# Refining a nanobody against a HicA family toxin, edit by edit

The target is a bacterial type II toxin-antitoxin system HicA family toxin.

Target sequence: MLERAQDHPSGVKFRELCALAECFGFFPVRQKGSHHIFKREGFQKLLNFQESGSMAKAYQVRQLLSALEELGVL

Starting nanobody, numbered sequentially from its first residue: QVQLQESGGGLVQAGGSLRLSCAASGRTSGTLNYGWFRQAPGKEREFVAAVIVRDGSTYNADSVKGRFTISRDNAKNTVSLQMNSLKPEDTAVYYCAALTYDRSTRSLYAYWGQGTQVTVSS

Computed backbone of the complex, before any changes:
């Protein structure tokens, strides 16, 4: 099955967004209710993904993409 | 399209070792990393390990750190997971994943294999 993440919404499940973050070294450090907070060693920004239903929101995907661009892994 | 084929799963006693392999085929240009995930019955799929194609750096989930090692063989276009000191808690279906980026659409894609069962008995 082809699954995709992109800077436009639809088609990316929230669990897939979290898995993508982990594949690039962002690990969960805290969960406050529906908020999943990820940190990567050597990167100063946290990623805060609020779980709302089964799908990721476009801005969450954009947050991940921006972090990856800043890290230079794209 | 990237196609992924896992192999190497099976039944093993606690304390034992297994080596999983994942053969990647099809269009692999633009691949950013490879990963292993697992899903135990009644649980959500969880991250196990990843390797970044650009620089070869690796990441492991805390639960497997020191026991599992991900590696990539560019020549064979394969990704492997060496699993040592296996515990009953490691019992799950293990999935290989490939993550690609399309710059023209600024899109990330995940491709998944079908999974291979690992069962660790006491």
């Amino acid at each position: 099955m082809l699954e995709r993440a992109q800077d436009h919404p639809s088609g990316v499940k929230f669990r897939e967004l979290c898995a993508l973050a982990e594949c690039f070294g962002f690990f969960p450090v805290r969960q406050k209710g529906s908020h999943h907070i990820f940190k990567r060693e050597g990167f100063q920004k946290l990623l805060n993904f609020q779980e709302s239903g089964s799908m990721a929101k476009a801005y969450q995907v954009r947050q991940l993409l921006s972090a990856l661009e800043e890290l230079g892994v794209l | 399209q990237v196609q992924l084929q896992e192999s190497g799963g099976g039944l093993v006693q606690a304390g034992g070792s297994l080596r999983l392999s994942c053969a990647a085929s099809g269009r692999t240009s633009g691949t950013l990393n490879y990963g292993w995930f697992r899903q135990a019955p009644g649980k959500e799929r969880e991250f196990v390990a990843a390797v970044i194609v650009r620089d070869g750096s690796t990441y492991n989930a805390d639960s497997v750190k020191g026991r599992f090692t991900i590696s990539r063989d560019n020549a064979k276009n394969t990704v492997s997971l060496q699993m040592n000191s296996l515990k009953p808690e490691d019992t799950a279906v293990y999935y290989c994943a490939a993550l690609t980026y399309d710059r023209s659409t600024r899109s990330l894609y995940a491709y998944w294999g079908q999974g291979t069962q690992v069962t660790v008995s006491s």

The structures and outcomes described here are all computed; none has been tested experimentally, and every effect is a model-based prediction.

## 1. p.Arg54Lys

The first candidate carried one edit, p.Arg54Lys, in CDR2 of the binder. In the starting design, Arg54 used its side chain to hydrogen-bond to the backbone of the target's Gly72.

The edit was predicted to be beneficial, and Lys54 entered the template. The new side chain rested against the target's Val73 and hydrogen-bonded to the backbone of Leu74. Nearby, binder Ile52 gained contact with Val73, while Tyr101 reached Leu65 and Glu69. There was a cost in CDR1, where Leu32 lost its target contacts and Asn33 lost a hydrogen bond to the backbone of Cys23. Lysine keeps the positive charge but has a less bulky end group, which may suit this spot better.

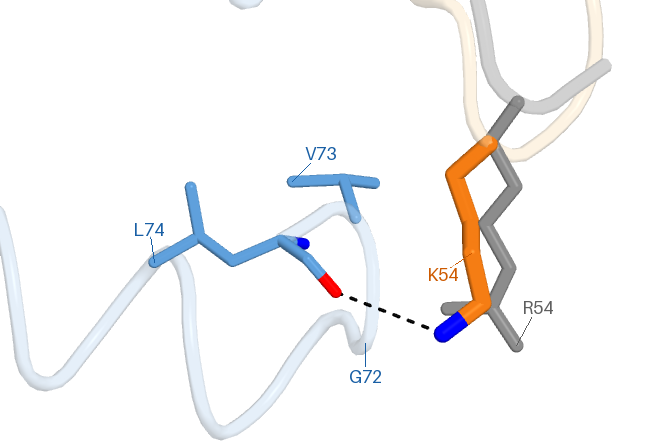
Close-up of p.Arg54Lys, with the old side chain in gray, the new one in orange and target residues Gly72, Val73 and Leu74 in blue. Each close-up shows one of several predicted models, with close polar atoms joined by dashes; the discussion ignores those that don't recur across predictions.

## 2. p.Tyr101Gln

This candidate changed Tyr101, in CDR3, to glutamine. In the template, Tyr101 lay against the target's Leu65 and Leu74 and hydrogen-bonded to Glu69, so it combined nonpolar and polar contacts.

The candidate came out far behind in the prediction, and Tyr101 was kept. The model did not settle on a reliable placement for the complex, so no new contacts can be read from it. Glutamine is polar but lacks an aromatic ring, and the loss of that ring beside two leucines is a likely reason.

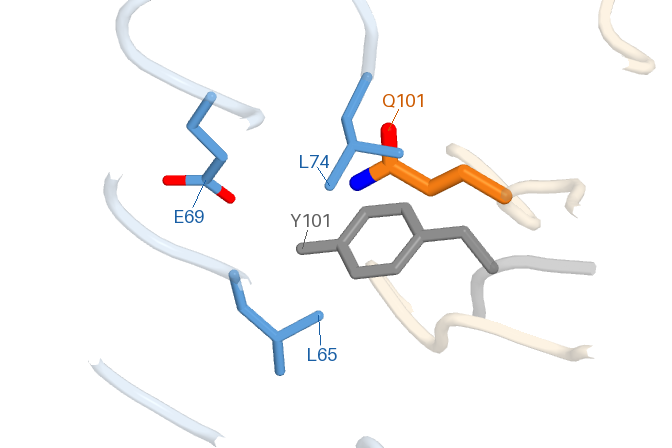
Close-up of p.Tyr101Gln with target residues Leu65, Glu69 and Leu74.

## 3. p.Lys54Trp and p.Arg106Leu

Two edits were made together: p.Lys54Trp in CDR2 and p.Arg106Leu in CDR3. Lys54 touched the target's Val73 and hydrogen-bonded to the backbone of Leu74. Arg106 formed a salt bridge with the target's Glu69.

Predicted affinity was much lower, and the template was left unchanged. Again the modelled complex was too uncertain to show what the new residues would touch. Leucine cannot pair with the negative charge of Glu69, which may have contributed, but the pair does not show how much each edit cost.

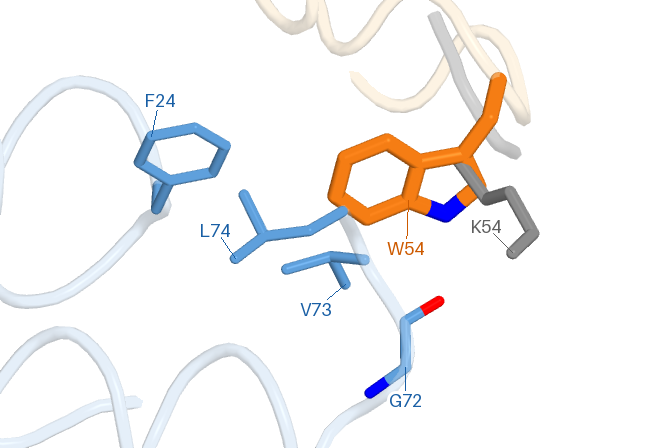
Close-up of p.Lys54Trp, with the variant laid onto the earlier design's pose, and target residues Phe24, Gly72, Val73 and Leu74.

## 4. p.Lys54Pro, p.Ser107Ala and p.Ala110Phe

Here p.Lys54Pro in CDR2 was combined with p.Ser107Ala and p.Ala110Phe in CDR3. Lys54 had the contacts just described with Val73 and Leu74. Ser107 had no lasting contact with the target, and Ala110 only grazed Glu3 and Leu20.

This was a far poorer predicted binder, so none of the three edits was carried forward. No dependable arrangement emerged from the model. Proline has no charged or hydrogen-bonding side chain to replace that of Lys54, a plausible part of the loss, though the other two edits cannot be excluded.

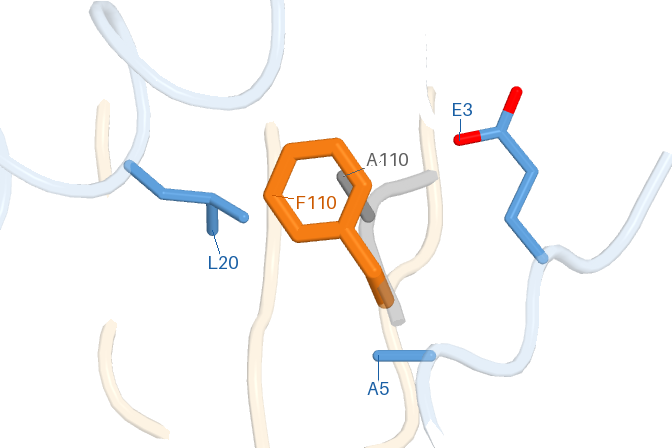
Close-up of p.Ala110Phe with target residues Glu3, Ala5 and Leu20.

## 5. p.Leu32Ala and p.Asn33Ser

This candidate made two neighboring CDR1 residues smaller, through p.Leu32Ala and p.Asn33Ser. In the template, Leu32 had no steady target contact, and Asn33 rested against Phe24.

The pair was superior by the score, and by a large margin; Ala32 and Ser33 joined the template. Ala32 now met the target's Phe24 and Leu74. Ser33 touched Cys23 and Phe24, and its side chain hydrogen-bonded to the backbone of Cys23. The smaller side chains probably let CDR1 sit more snugly here, but the gain belongs to the pair, since neither edit was tried alone.

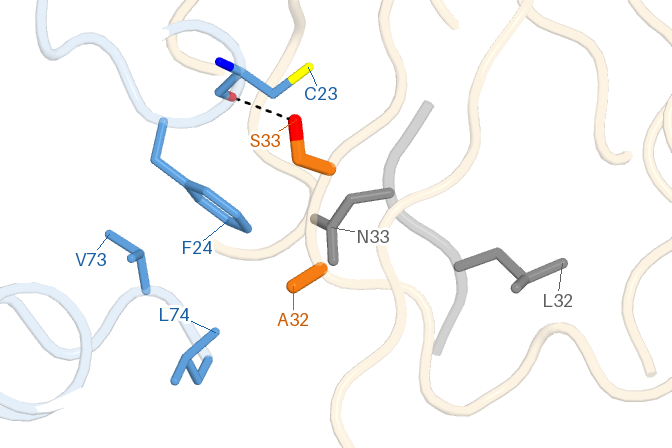
Close-up of p.Leu32Ala and p.Asn33Ser with target residues Cys23, Phe24, Val73 and Leu74.

## 6. p.Tyr101Gly

Position 101 in CDR3 was edited again, this time to glycine. The template's Tyr101 still lay against Leu65 and Leu74 of the target and hydrogen-bonded to Glu69.

The edit was predicted to be deleterious, and Tyr101 stayed in place. Gly101 merely brushed Leu74. Lys54 gained a hydrogen bond to the backbone of Gly72, but this evidently did not make up the difference. With no side chain, glycine cannot supply the ring or the polar group that tyrosine offers, which is probably why the candidate fell short.

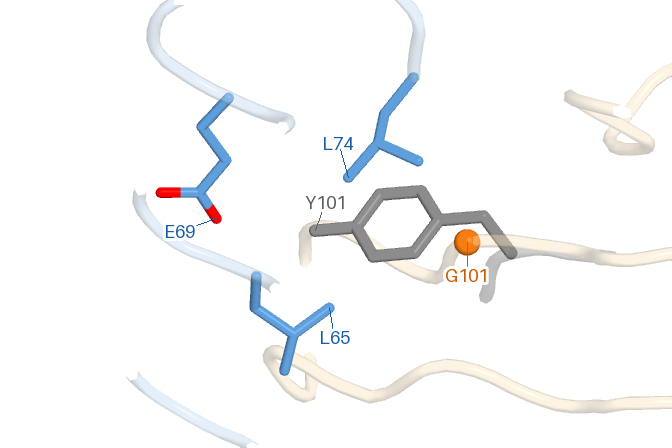
Close-up of p.Tyr101Gly with target residues Leu65, Glu69 and Leu74.

## 7. p.Ser33Tyr and p.Leu99Phe

Two larger aromatic residues were introduced, p.Ser33Tyr in CDR1 and p.Leu99Phe in CDR3. Ser33 contacted Cys23 and Phe24 and hydrogen-bonded to the backbone of Cys23. Leu99 touched Leu20, Cys23 and Phe24.

The candidate came out far behind, and both template residues were retained. Tyr33 reached Leu20, Cys23 and Phe24 but lost the hydrogen bond, while Phe99 kept only Leu20. Elsewhere, binder Arg45 lost a salt bridge with the target's Glu3. The added bulk may be poorly accommodated around Cys23 and Phe24, although the two edits were not separated.

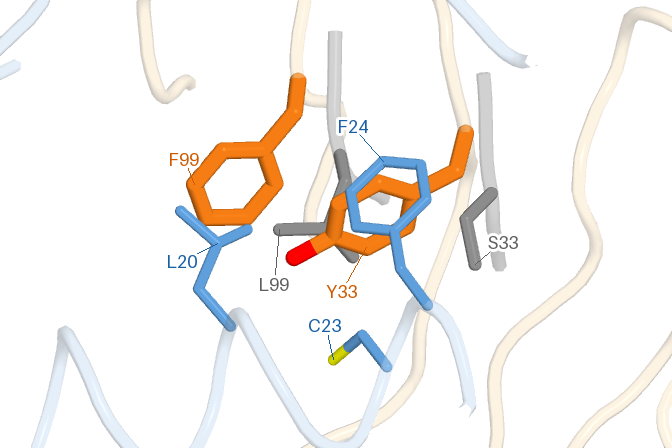
Close-up of p.Ser33Tyr and p.Leu99Phe with target residues Leu20, Cys23 and Phe24.

## 8. p.Lys54Trp and p.Ala110Lys

Tryptophan was placed at position 54 once more, now with p.Ala110Lys in CDR3. Lys54 touched Val73 and hydrogen-bonded to the backbone of Leu74, whereas Ala110 made only slight contact with the target's Leu2 and Leu20.

Predicted affinity fell sharply, and neither edit was adopted. The binder was modelled in a different pose, with Trp54 just grazing Cys23 and Lys110 forming a salt bridge with Glu22. That new charge pairing did not rescue the candidate. Tryptophan cannot replace lysine's positive charge, but because the whole pose moved, the loss cannot be assigned to either edit.

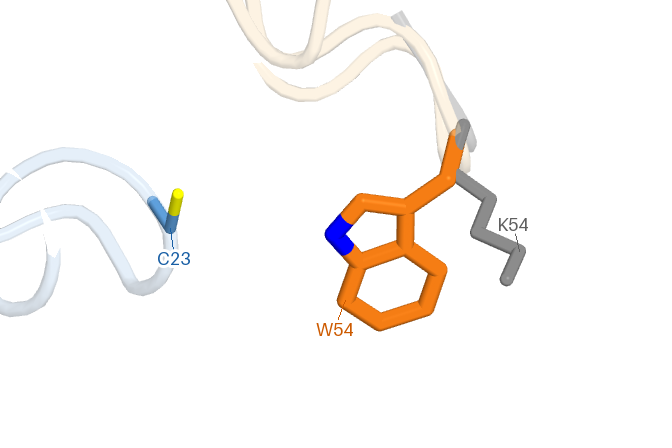
Close-up of p.Lys54Trp, with the old binder laid onto the new pose, and target residue Cys23.

## 9. p.Leu99Val and p.Arg106Tyr

Both edits were in CDR3. Leu99 lay against Leu20, Cys23 and Phe24 of the target. Arg106 touched Leu65, hydrogen-bonded to Ser66 and formed a salt bridge with Glu69.

The candidate was a better predicted binder, so Val99 and Tyr106 entered the template. Val99 kept all three of its predecessor's contacts. Tyr106 gave up the salt bridge but hydrogen-bonded to Glu69, touched Gln6, Leu65 and Glu69, and made a hydrogen bond to Gln6 through its own backbone. Tyrosine's mix of aromatic surface and polar hydroxyl may suit this patch, though the benefit was seen only for the pair.

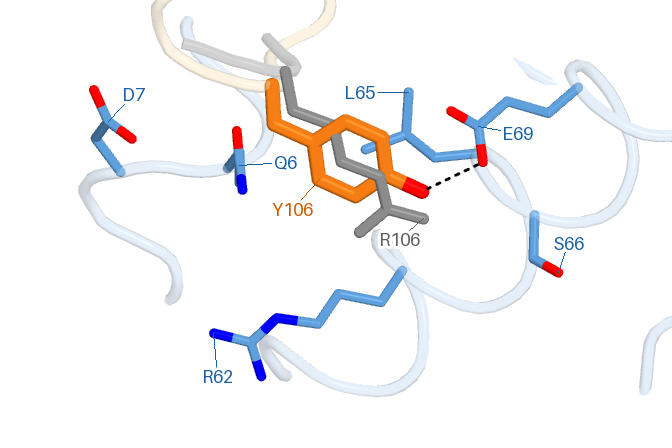
Close-up of p.Arg106Tyr with target residues Gln6, Asp7, Arg62, Leu65, Ser66 and Glu69.

## 10. p.Asp55Gly and p.Ser107Thr

This candidate joined p.Asp55Gly in CDR2 to p.Ser107Thr in CDR3. Both template residues were marginal: Asp55 skimmed Val73, and Ser107 skimmed Gln6 and Asp7.

Together the edits were predicted to be neutral, and the template did not change. Gly55 had no steady contact, and Thr107 lightly touched Val61 and Leu65. Lys54 gained contact with Leu74, while Tyr106 lost Gln6 and Tyr109 lost its contacts with Leu2 and its hydrogen bond to Arg4. Since neither original side chain was doing much at the interface, a small net effect is unsurprising.

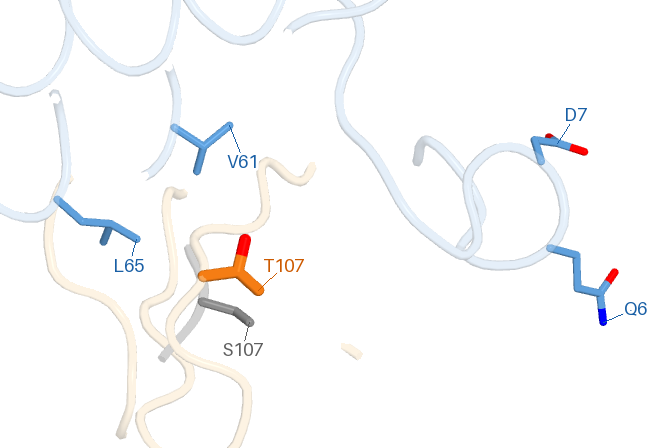
Close-up of p.Ser107Thr with target residues Gln6, Asp7, Val61 and Leu65.

## 11. p.Ser33Met, p.Tyr101Phe and p.Tyr109Ile

Three edits came together: p.Ser33Met in CDR1, and p.Tyr101Phe and p.Tyr109Ile in CDR3. Ser33 touched Cys23 and Phe24 and hydrogen-bonded to the Cys23 backbone. Tyr101 rested against Leu65 and Leu74. Tyr109 contacted Leu2 and Arg4, with a hydrogen bond to Arg4.

The trio was far inferior by the score, and all three template residues remained. Met33 kept its neighbors but not the hydrogen bond, Phe101 kept only Leu74, and Ile109 kept only Arg4. Each edit replaced a polar group with a purely nonpolar or less polar side chain, which may explain part of the loss; the individual shares are unknown.

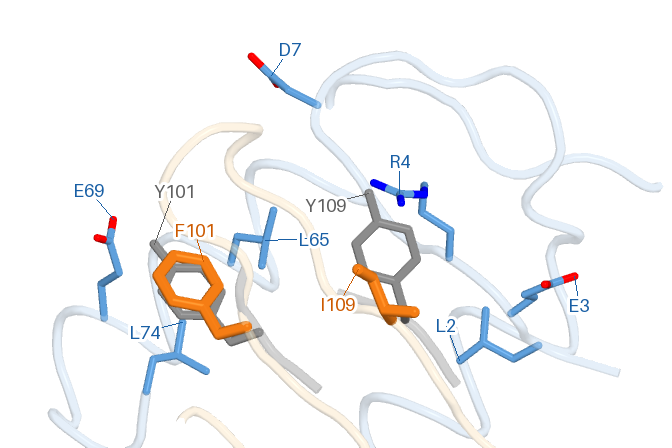
Close-up of p.Tyr101Phe and p.Tyr109Ile with target residues Leu2, Glu3, Arg4, Asp7, Leu65, Glu69 and Leu74.

## 12. p.Thr105Arg, p.Ser107Thr and p.Tyr109Lys

All three edits fell in CDR3. Thr105 grazed Arg4, Gln6 and Asp7, and Ser107 grazed Gln6 and Asp7. Tyr109 was more engaged, touching Leu2 and Arg4 and hydrogen-bonding to Arg4.

The candidate came out ahead in the prediction, and Arg105, Thr107 and Lys109 were carried forward. Yet Arg105 had no steady target contact, Thr107 just met Leu65, and Lys109 just met Leu20. Tyr106 gained a hydrogen bond to the backbone of Ser66 but lost Gln6, and Tyr111 lost Leu2. These contacts do not clearly explain the improvement, and nothing here shows which edit was responsible.

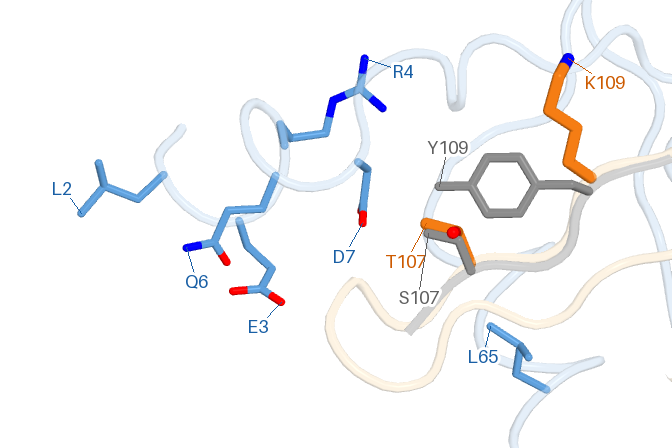
Close-up of p.Ser107Thr and p.Tyr109Lys with target residues Leu2, Glu3, Arg4, Gln6, Asp7 and Leu65.

## 13. p.Ser33Ile

Position 33 in CDR1 was now edited alone, to isoleucine. Ser33 touched Cys23 and Phe24 of the target, with its side chain hydrogen-bonded to the backbone of Cys23.

This single edit was predicted to be strongly deleterious, and Ser33 was retained. Ile33 still met Cys23 and Phe24, but the hydrogen bond was gone. Val99 also lost Cys23, and framework residue Trp112 lost Ala19. Isoleucine is larger than serine and has no polar side-chain group, so both size and lost polarity may have counted against it.

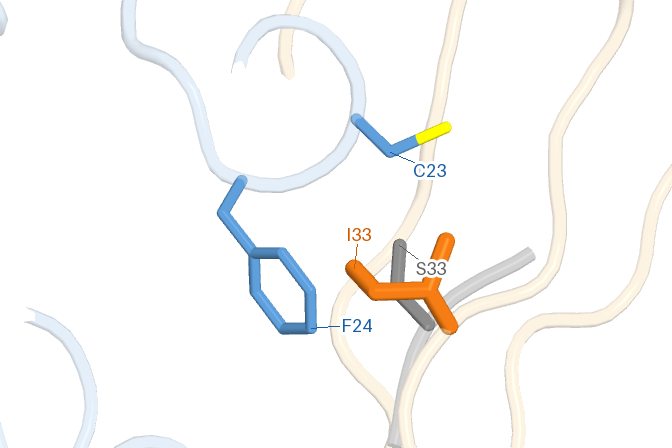
Close-up of p.Ser33Ile with target residues Cys23 and Phe24.

## 14. p.Leu108Ser

This candidate changed Leu108, in CDR3, to serine. Leu108 rested against three leucines of the target, Leu20, Leu64 and Leu65.

The prediction placed it level with the template, which kept Leu108. Ser108 had only light contact with Val12, Leu20, Val61 and Leu65. Tyr101 gained a hydrogen bond to Glu69, which may have offset the weaker nonpolar contact.

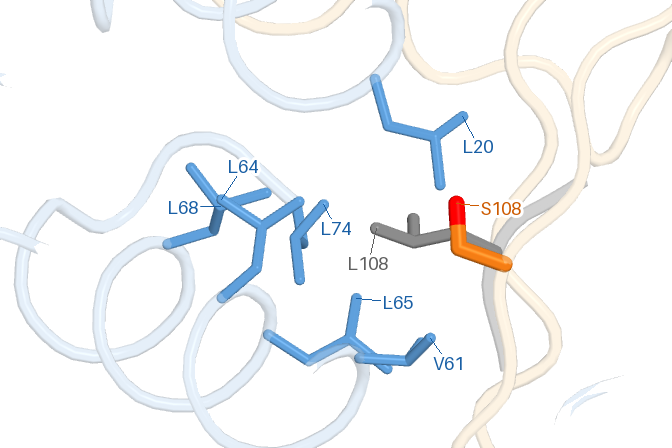
Close-up of p.Leu108Ser with target residues Leu20, Val61, Leu64, Leu65, Leu68 and Leu74.

## 15. p.Lys54Pro and p.Val99Leu

Proline returned at position 54 in CDR2, alongside p.Val99Leu in CDR3. Lys54 touched Val73 and hydrogen-bonded to the backbone of Leu74. Val99 met Leu20, Cys23 and Phe24.

The pair was a far poorer predicted binder, and neither edit was kept. Pro54 retained Val73 but lost the hydrogen bond to Leu74. Leu99 contacted the same three residues as valine had. Tyr106 also lost its hydrogen bond to the backbone of Ser66. The missing polar side chain at position 54 is a likely contributor, but the edits were not tested separately.

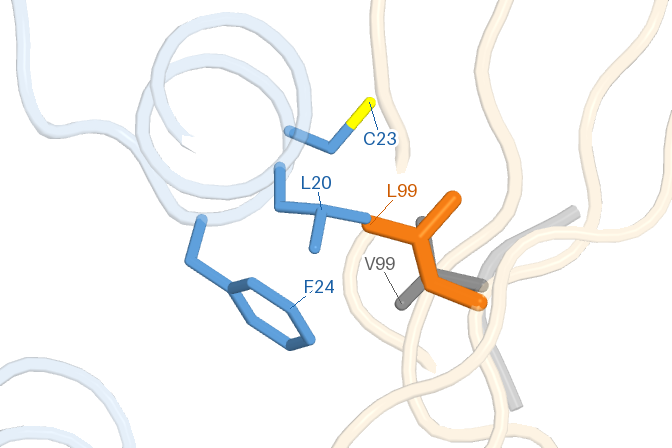
Close-up of p.Val99Leu with target residues Leu20, Cys23 and Phe24.

## 16. p.Ile52Leu, p.Tyr101Val and p.Leu108Gln

Here p.Ile52Leu in CDR2 accompanied p.Tyr101Val and p.Leu108Gln in CDR3. Ile52 touched Phe24 and Val73, Tyr101 touched Leu65 and Leu74, and Leu108 touched Leu20, Leu64 and Leu65.

Predicted affinity was lower, and the template stood. Leu52 kept both contacts, Val101 kept only Leu74, and Gln108 kept Leu64 and Leu65 while hydrogen-bonding to the backbone of Val61. Arg103 gained a salt bridge with Glu69, but Tyr106 lost its contacts with Glu69 and its hydrogen bond to Ser66. Valine's lack of an aromatic ring may have weakened this region, though the trio leaves that unproven.

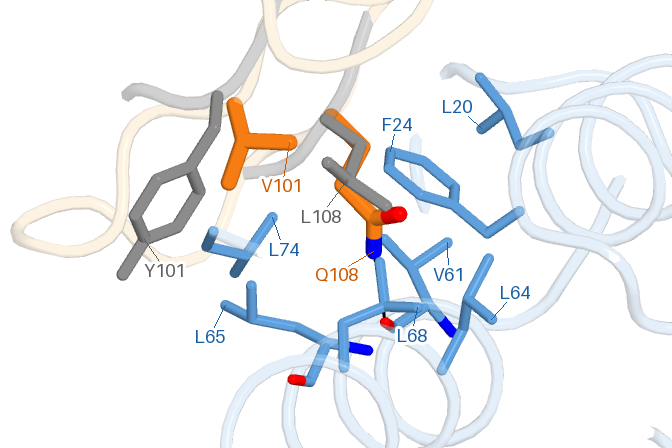
Close-up of p.Tyr101Val and p.Leu108Gln with target residues Leu20, Phe24, Val61, Leu64, Leu65, Leu68 and Leu74.

## 17. p.Ile52Leu

The CDR2 edit p.Ile52Leu was then made by itself. Ile52 rested against the target's Phe24 and Val73.

It was predicted to be neutral, and Ile52 remained in the template. Leu52 made the same two contacts. Isoleucine and leucine are equally nonpolar and similar in size, which fits the lack of any clear change.

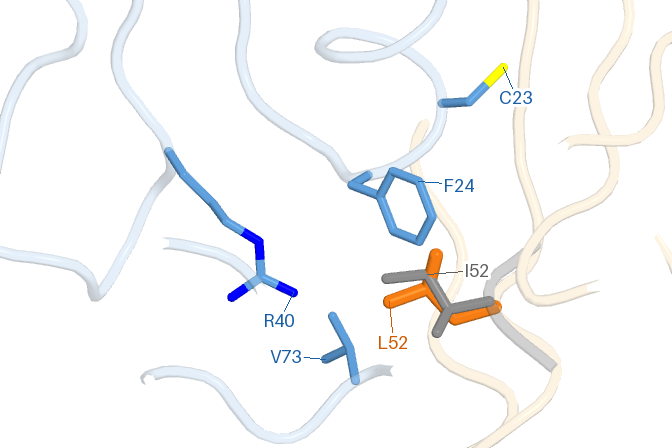
Close-up of p.Ile52Leu with target residues Cys23, Phe24, Arg40 and Val73.

## The best design and what this target wants

The best design overall was the template formed at the twelfth candidate, carrying Ala32, Ser33, Lys54, Val99, Arg105, Thr107, Tyr106 and Lys109. It was a far better predicted binder than the starting nanobody.

Final sequence: QVQLQESGGGLVQAGGSLRLSCAASGRTSGTASYGWFRQAPGKEREFVAAVIVKDGSTYNADSVKGRFTISRDNAKNTVSLQMNSLKPEDTAVYYCAAVTYDRSRYTLKAYWGQGTQVTVSS

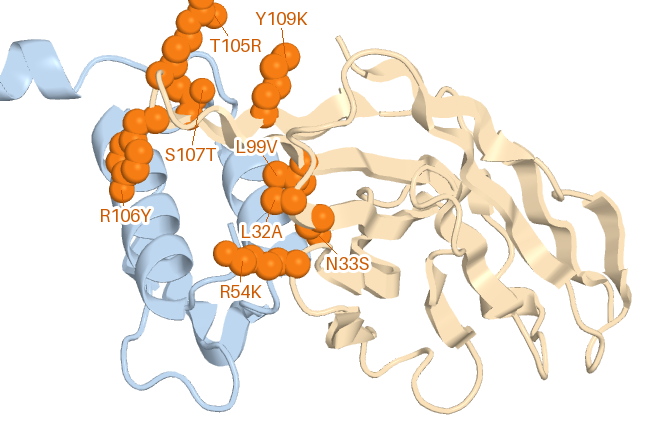
The whole final complex, with the target in pale blue, the binder in pale orange and the side chains that differ from the start as orange spheres.

The predictions favor a binder that covers the target's nonpolar surface while meeting its polar groups at a few chosen points. Around Cys23 and Phe24, position 33 wants a small, polar side chain. Serine did well there alongside Ala32, while isoleucine alone was strongly unfavorable, and tyrosine and methionine appeared only in losing combinations. Position 99 favors a modest nonpolar residue; valine did well with Tyr106, but the case against leucine or phenylalanine is confounded by accompanying edits.

Near Val73 and Leu74, lysine at position 54 is the best-supported choice, having improved on arginine by itself. Tryptophan and proline are best avoided, with the caution that each was tried only alongside other edits. Ile52 can be exchanged for leucine at little predicted cost.

Around Leu65 and Glu69, Tyr101 is worth protecting: glutamine and glycine each lowered the prediction alone, and phenylalanine and valine appeared only in losing groups. Tyr106 is a promising partner, able to combine nonpolar contact with hydrogen bonding, though its benefit was never isolated. Position 108 is more forgiving, since serine was about as good as leucine.

At the edge of CDR3, Arg105, Thr107 and Lys109 are favored as a set, without a clear contact-based reason. Changes at position 110 to phenylalanine or lysine gave no support for larger residues there, but neither was tried alone. The broader lesson is to keep small or polar residues where they fit and not to assume that added bulk brings added affinity.